Mutations in a minibinder against a Bacillaceae replicative helicase loader/inhibitor

Target sequence: MNKKQTIEVFKTIRDVFPSFEVTQRKIDLWTSLLKNDNPALVMRNTENHLKNEKFPPAIAHISAPKSYEMEKKAYQLKVKKWEEEARGESSSRKISTIESSKER

Starting binder sequence: PSPDDRAALADLWAELERRDAEIPPGESREERTSRATKRAARRMLEDGDVSEEAAAELREILDS

Co-folded model of the target and the binder:
């Protein structure tokens, strides 16, 4: 994630928790710790936390250091599902639909 | 902090104050979370500094 993406996460948190403090130090720290994290997964973790918890998130609640291994496993499972569905869909009608939308 | 960082923080704080003033009355936390998440996902897609896989996931967030 880059700094712009970290700021968007902070804006999201602040929309739900106005008490969430935003400082340049926090922006820089979280950007450094999240720089290798998938911004979409960080957003999903943020959304889940904001919906389910009554406190503003700490970086560990939305980052991937612990869920980095789980994120890799989820990604690998997603790839396996894609390969299984693509193999079945390679012999099915879904490929025709995908092909018709490929350029536009 | 540098002068550029101070200016960026001031712009951020001004935006956050505007967004606080625009919160719909009676909106639940789940609704507010969904709206804010979609806005952030849209901005990340518009900026374009994401992988195609990340962009697909951000589009899923917008469509949810």
């Amino acid at each position: 994630m880059n700094k712009k993406q970290t700021i968007e996460v902070f804006k999201t948190i602040r929309d739900v928790f106005p008490s969430f403090e935003v400082t340049q130090r926090k922006i820089d720290l979280w950007t450094s710790l999240l720089k290798n994290d998938n911004p979409a997964l960080v957003m999903r973790n943020t959304e889940n936390h904001l919906k389910n918890e009554k406190f503003p998130p700490a970086i560990a609640h939305i980052s991937a250091p612990k869920s980095y291994e789980m994120e890799k496993k989820a990604y690998q499972l997603k790839v396996k599902k894609w390969e299984e569905e693509a193999r079945g869909e390679s012999s099915s009608r879904k490929i025709s639909t995908i092909e018709s939308s490929k350029e536009r | 902090p540098s002068p550029d960082d101070r200016a960026a923080l001031a712009d951020l704080w001004a935006e956050l104050e505007r967004r606080d003033a625009e919160i719909p009355p009676g909106e639940s936390r789940e609704e507010r979370t969904s709206r804010a998440t979609k806005r952030a996902a849209r901005r990340m897609l518009e900026d374009g500094d994401v992988s195609e896989e990340a962009a697909a996931e951000l589009r899923e967030i917008l469509d949810s």

The site was mostly helical. The binder's first helix lay against target I7, K11, R14, D15, V22 and Q24, its second ran from target K4 and E8 across to M43, E47 and K51, and its third met target A40 and R44. All structures and outcomes here reflect how a computer model saw the interface, and none was measured in a laboratory. Each variant was compared with the baseline, the best design up to that point.

The first variant combined L16F and M44I. Binder L16 had rested on target R14, and M44 on target Q5 and M43. The modelled interaction got stronger, and this became the baseline. F16 reached target K11 and V22 as well as R14, I44 lay against Q5 and E8, and binder D20 gained a salt bridge to R14. The ring plausibly covered more nonpolar surface, though the two mutations were not separated here.

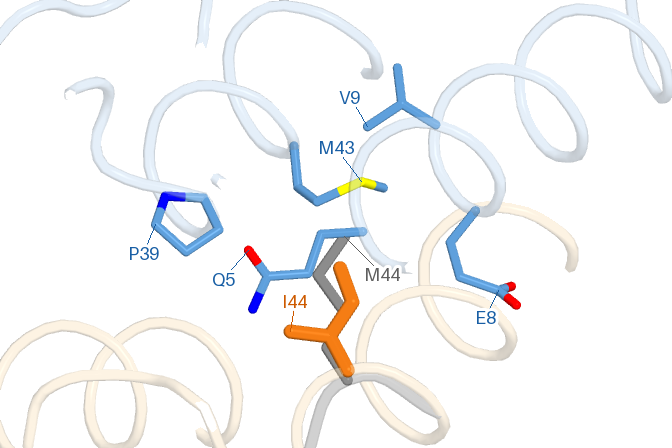
Binder M44I near target Q5, E8 and M43, with the old side chain gray, the new one orange and target residues blue. Only one of the repeated predictions is pictured each time, with dashes for its possible hydrogen bonds; the text goes by what most predictions agree on, which may be fewer bonds.

L9V and F16Y came next. Binder L9 had only grazed target V22, Q24 and I27, while F16 sat on K11, R14 and V22. Computed binding went down. V9 remained marginal, Y16 merely brushed K11, and binder E15 lost its salt bridge to K11. The added hydroxyl may have suited this patch poorly, although L9V could have contributed.

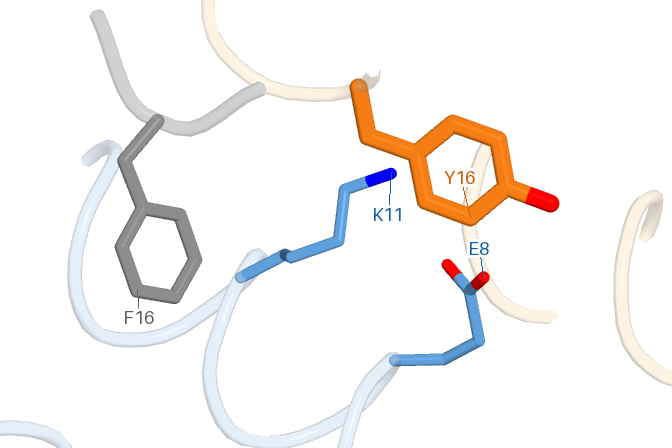
Binder F16Y near target E8 and K11, with the old binder laid onto the new pose.

E17R and T37A changed one binder residue with no steady contact and another that touched target M43 and E47. The pair was predicted to be harmless but brought no gain, so it was not kept. R17 also stayed clear of the target, and A37 retained only E47, suggesting that this contact with M43 was dispensable.

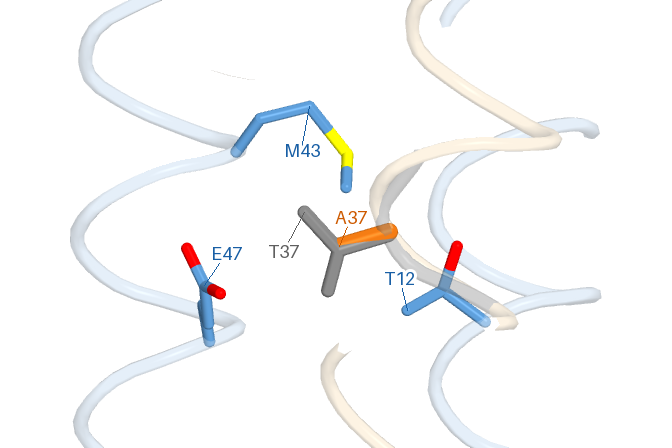
Binder T37A beside target T12, M43 and E47.

E15R was paired with R29Q. Binder E15 had formed a salt bridge with target K11, and R29 had touched V16 and F17 while hydrogen bonding to the E53 backbone. This variant was expected to be a weaker binder. Q29 kept V16 and bonded to the L50 and E53 backbones, but R15 made no steady contact. Placing a positive charge near K11 was a plausible, unisolated cause.

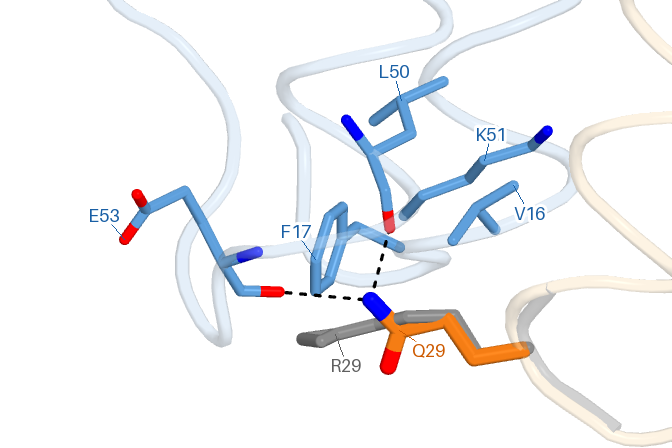
Binder R29Q near target V16, F17, L50 and E53, with the old binder laid onto the new pose.

E30R and E60L replaced two binder glutamates, the first lying against target K51 and the second salt-bridged to target R44. Computed binding went up, and both mutations entered the baseline. R30 stayed against K51 despite their like charges, and L60 hardly reached R44. These contacts did not explain the gain.

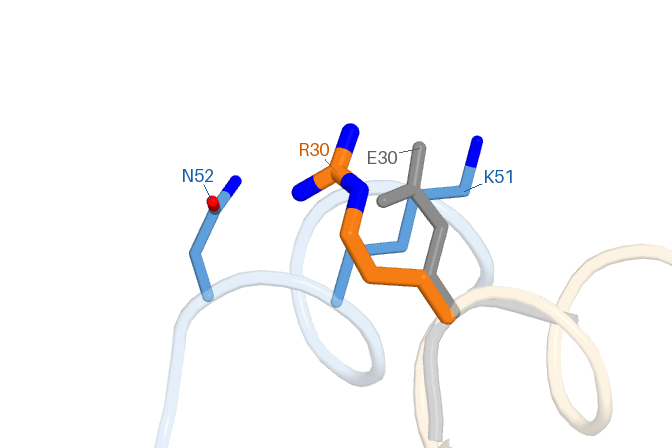
Binder E30R beside target K51 and N52.

In the L12K and E57F variant, binder L12 had covered target I7 and K11, and E57 had touched A40 and paired with R44. The combination was predicted to be severely harmful. The binder could no longer be placed with confidence. A charge on a nonpolar patch beside K11, the loss of the R44 salt bridge, or both could have been responsible.

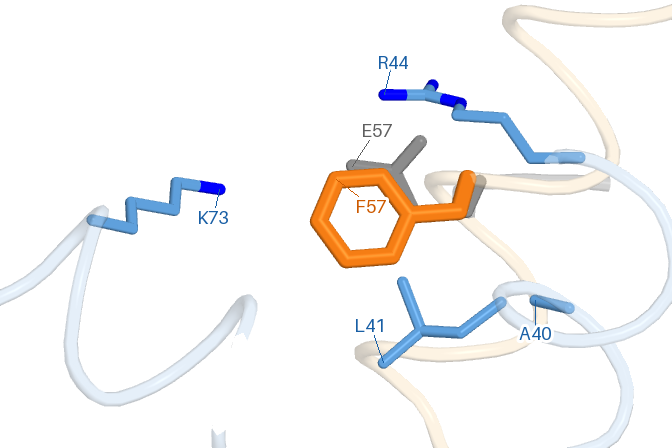
Binder E57F near target A40, L41 and R44.

E15D shortened the binder's partner for target K11, while L58D replaced a leucine resting on target A40. The modelled interaction got much weaker. D15 of the binder kept the salt bridge and D58 still touched A40, but binder D49 lost its backbone hydrogen bond to target Q5. Burying a carboxylate against alanine seemed the likelier cost, although neither mutation was tested alone.

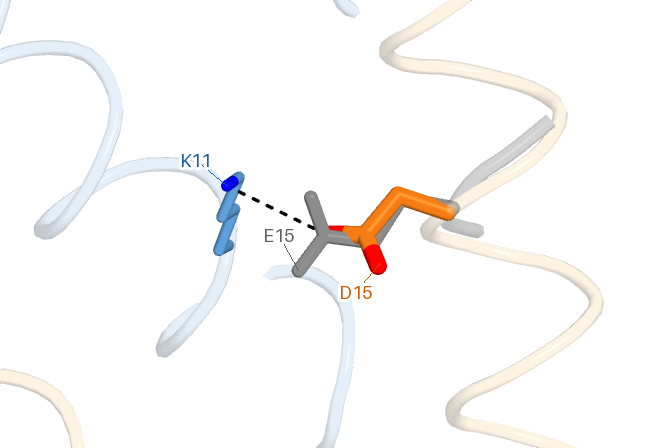
Binder E15D beside target K11.

I44M restored the starting residue where isoleucine had contacted target Q5 and E8. Computed binding was essentially unchanged, and I44 was retained. M44 touched target Q5 and M43 instead. Either hydrophobic side chain apparently served, which pointed to L16F as the main source of the first variant's gain.

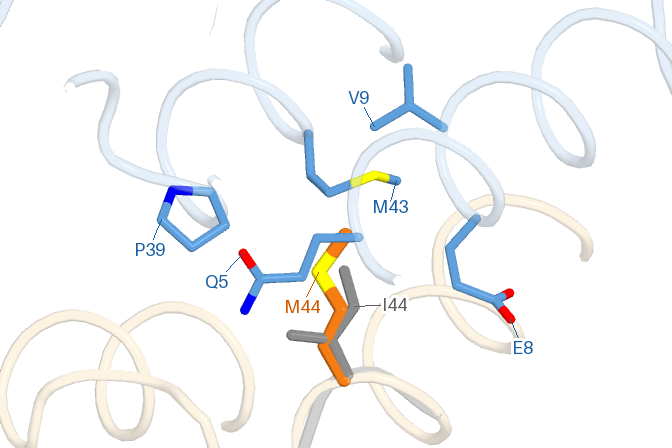
Binder I44M among target Q5, E8, V9, P39 and M43.

D20E lengthened a binder residue that had been salt-bridged to target R14. It was predicted to be helpful and joined the baseline. E20 had no steady target contact, whereas binder W13 now lay against R14. That contact, or glutamate's greater preference for helices, may have outweighed the lost bridge.

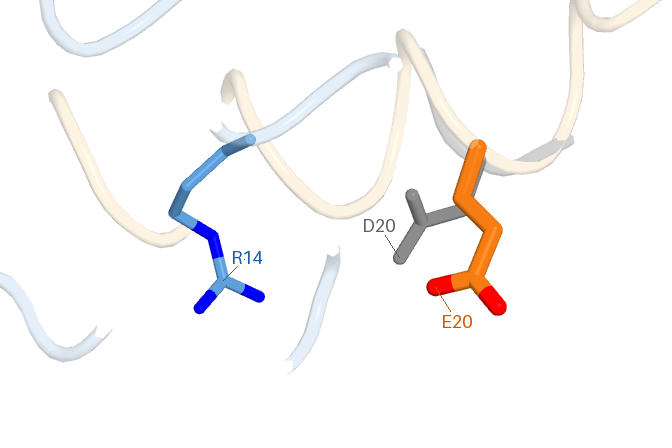
Binder D20E near target R14.

R32H and T37N both altered the second helix, where binder R32 had lain across target D15 and V16, and T37 against M43 and E47. The result was expected to be a far weaker binder. No reliable arrangement of the complex emerged. Since alanine had been tolerated at 37, suspicion fell on losing the long, positive arginine, but asparagine, a poor helix former, could also have done damage.

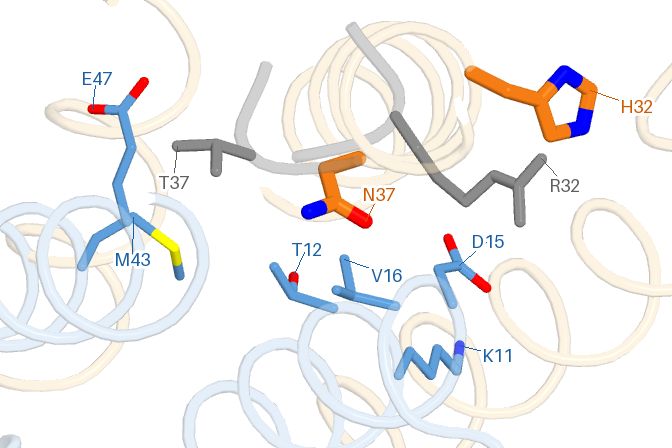
Binder R32H and T37N near target D15, V16, M43 and E47, with the variant laid onto the earlier design's pose.

R19V removed a binder arginine that had formed a salt bridge with target D15 while lying against the like-charged K11. Computed binding went down sharply. The binder's position became uncertain, probably because valine had neither the reach nor the charge to engage D15.

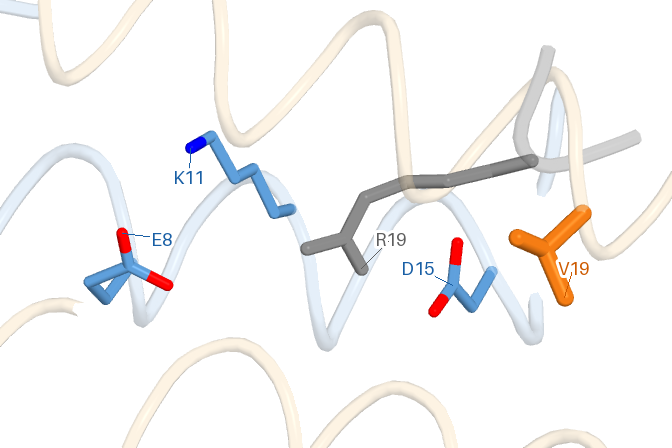
Binder R19V near target E8, K11 and D15, with the variant laid onto the earlier design's pose.

E15W with R19E changed the binder's salt-bridge partners for target K11 and D15, respectively. The pair was predicted to be very harmful. It yielded no dependable bound structure. Tryptophan could not supply a charge, and glutamate at 19 would likely repel target D15, consistent with a need for arginine there, though the shares were unknown.

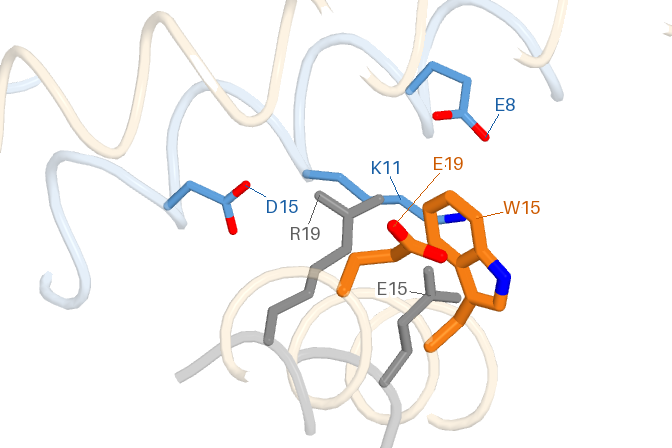
Binder E15W and R19E near target E8, K11 and D15, with the variant laid onto the earlier design's pose.

R29E reversed the charge of the binder residue that had touched target V16 and hydrogen bonded to the E53 backbone. The modelled interaction became far weaker. The complex was left poorly defined. Arginine and glutamine had both made backbone bonds here and can donate hydrogen bonds, so a carboxylate's inability to do so was a likely reason.

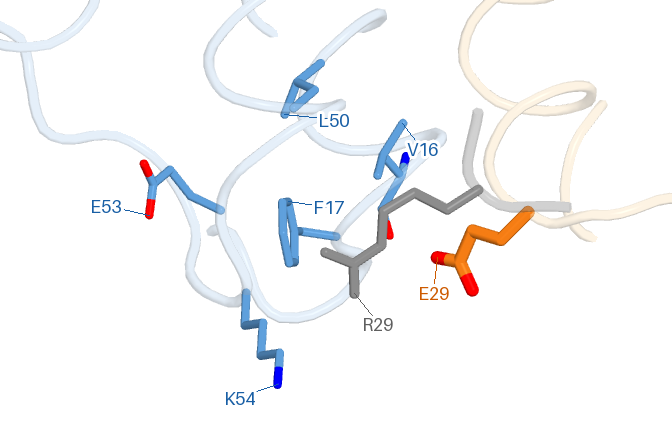
Binder R29E near target V16, L50 and E53, with the variant laid onto the earlier design's pose.

F16T replaced the binder ring that had spanned target K11, R14 and V22. Computed binding fell steeply. T16 still touched K11 and R14 but no longer reached V22. Together with the leucine and tyrosine variants, this suggested a preference for a large, wholly nonpolar side chain.

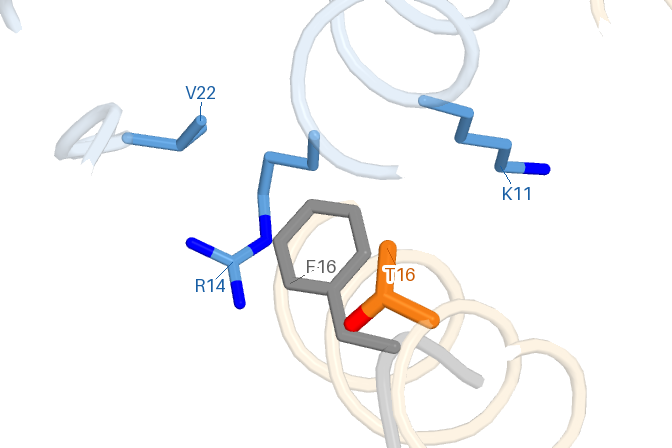
Binder F16T beside target K11, R14 and V22.

D49L altered a binder loop residue that had hydrogen bonded to target N2 and, through a backbone bond, to Q5. This variant was expected to be a much weaker binder. Its placement on the target was unresolved. Leucine cannot make side-chain hydrogen bonds and may also have disturbed the loop's shape.

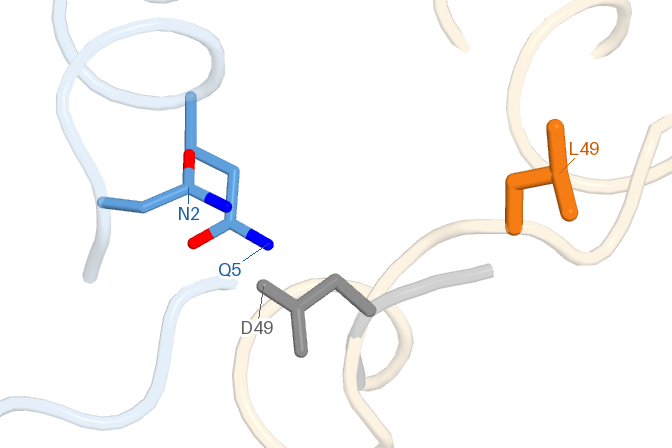
Binder D49L near target N2 and Q5, with the variant laid onto the earlier design's pose.

R43K exchanged one basic binder residue for another against target E8. It was predicted to be harmless, with no advantage, and R43 stayed. K43 kept the E8 contact, so either long, positive side chain seemed adequate. Binder D49 lost its bond to target N2 without evident cost, suggesting that D49L had disrupted more than that bond.

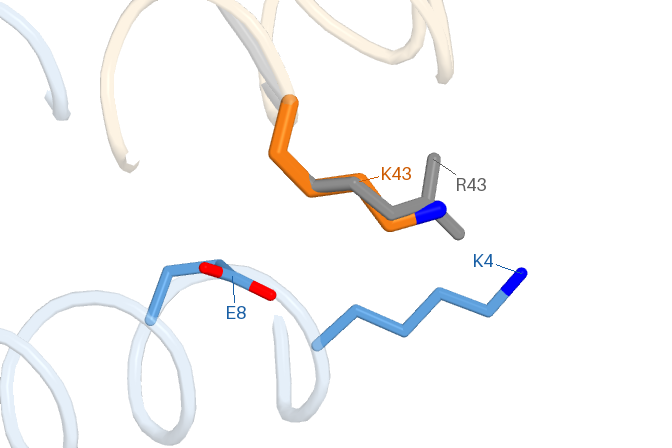
Binder R43K beside target K4 and E8.

D5G was combined with R30K. Binder D5 had paired with target K3 and touched Q24, close to the like-charged D28, while R30 had lain against K51. The modelled interaction got weaker. K30 still touched K51, but G5 made no steady contact. The lost salt bridge and glycine's tendency to loosen helices were plausible causes, though R30K could not be excluded.

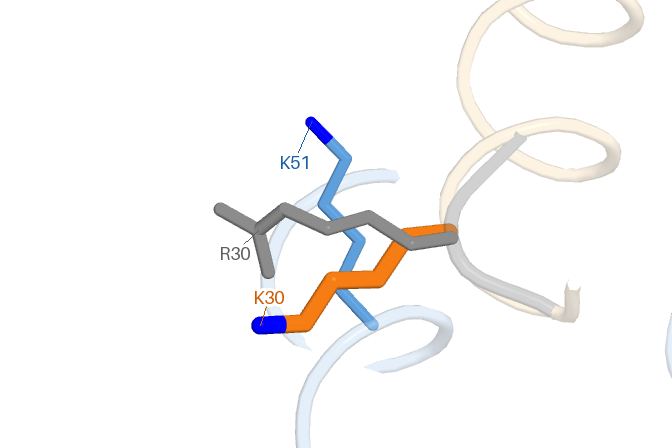
Binder R30K beside target K51.

L58T and I61T changed the third helix, where binder L58 had rested on target A40, and I61 on M43 and R44. Computed binding went down markedly. T58 only skimmed A40, T61 had no steady contact, and binder I44 came away from target Q5 and E8. The smaller, more polar threonines probably weakened a hydrophobic patch that also supported the neighbouring helix.

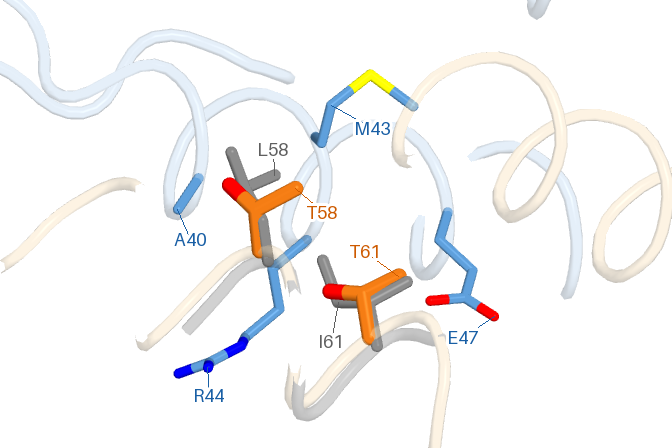
Binder L58T and I61T near target A40, M43, R44 and E47.

The best design overall carried L16F, D20E, E30R, M44I and E60L. It was expected to be a far stronger binder than the starting design, and its modelled interface was confident.

Final binder sequence: PSPDDRAALADLWAEFERREAEIPPGESRRERTSRATKRAARRILEDGDVSEEAAAELRLILDS

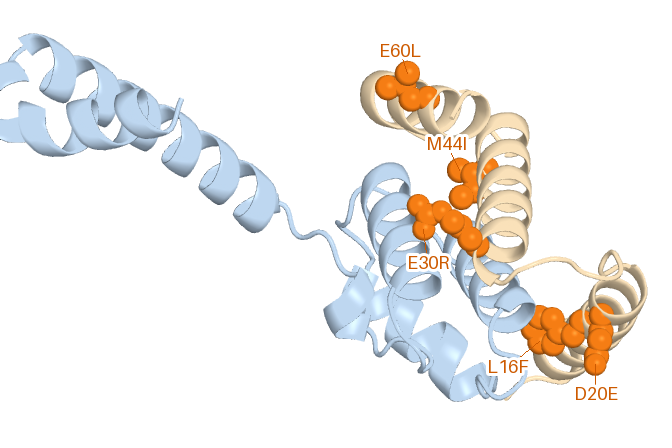
The final complex, with the target pale blue, the binder pale orange and side chains that differ from the start as orange spheres.

The predictions favored three binder features most clearly: phenylalanine at 16 over target K11, R14 and V22, arginine at 19 facing target D15, and a hydrogen-bond donor at 29 near the target E53 backbone. They also favored aspartate at 49 beside target N2 and Q5, and glutamate over aspartate at 20. Paired mutations gave less certain support for hydrophobic binder residues at 12, 58 and 61, acids at 5, 15 and 57 opposite target K3, K11 and R44, arginine at 32, and R30 together with L60.

Binder position 43 accepted arginine or lysine, 44 accepted isoleucine or methionine, and 17 and 37 tolerated arginine and alanine, respectively. The changes to avoid, by these predictions, were a small polar residue at 16, loss of the positive charge at 19, an acid at 29, leucine at 49 and, probably, charged or polar replacements for the binder's hydrophobic contacts with target I7, A40 and M43.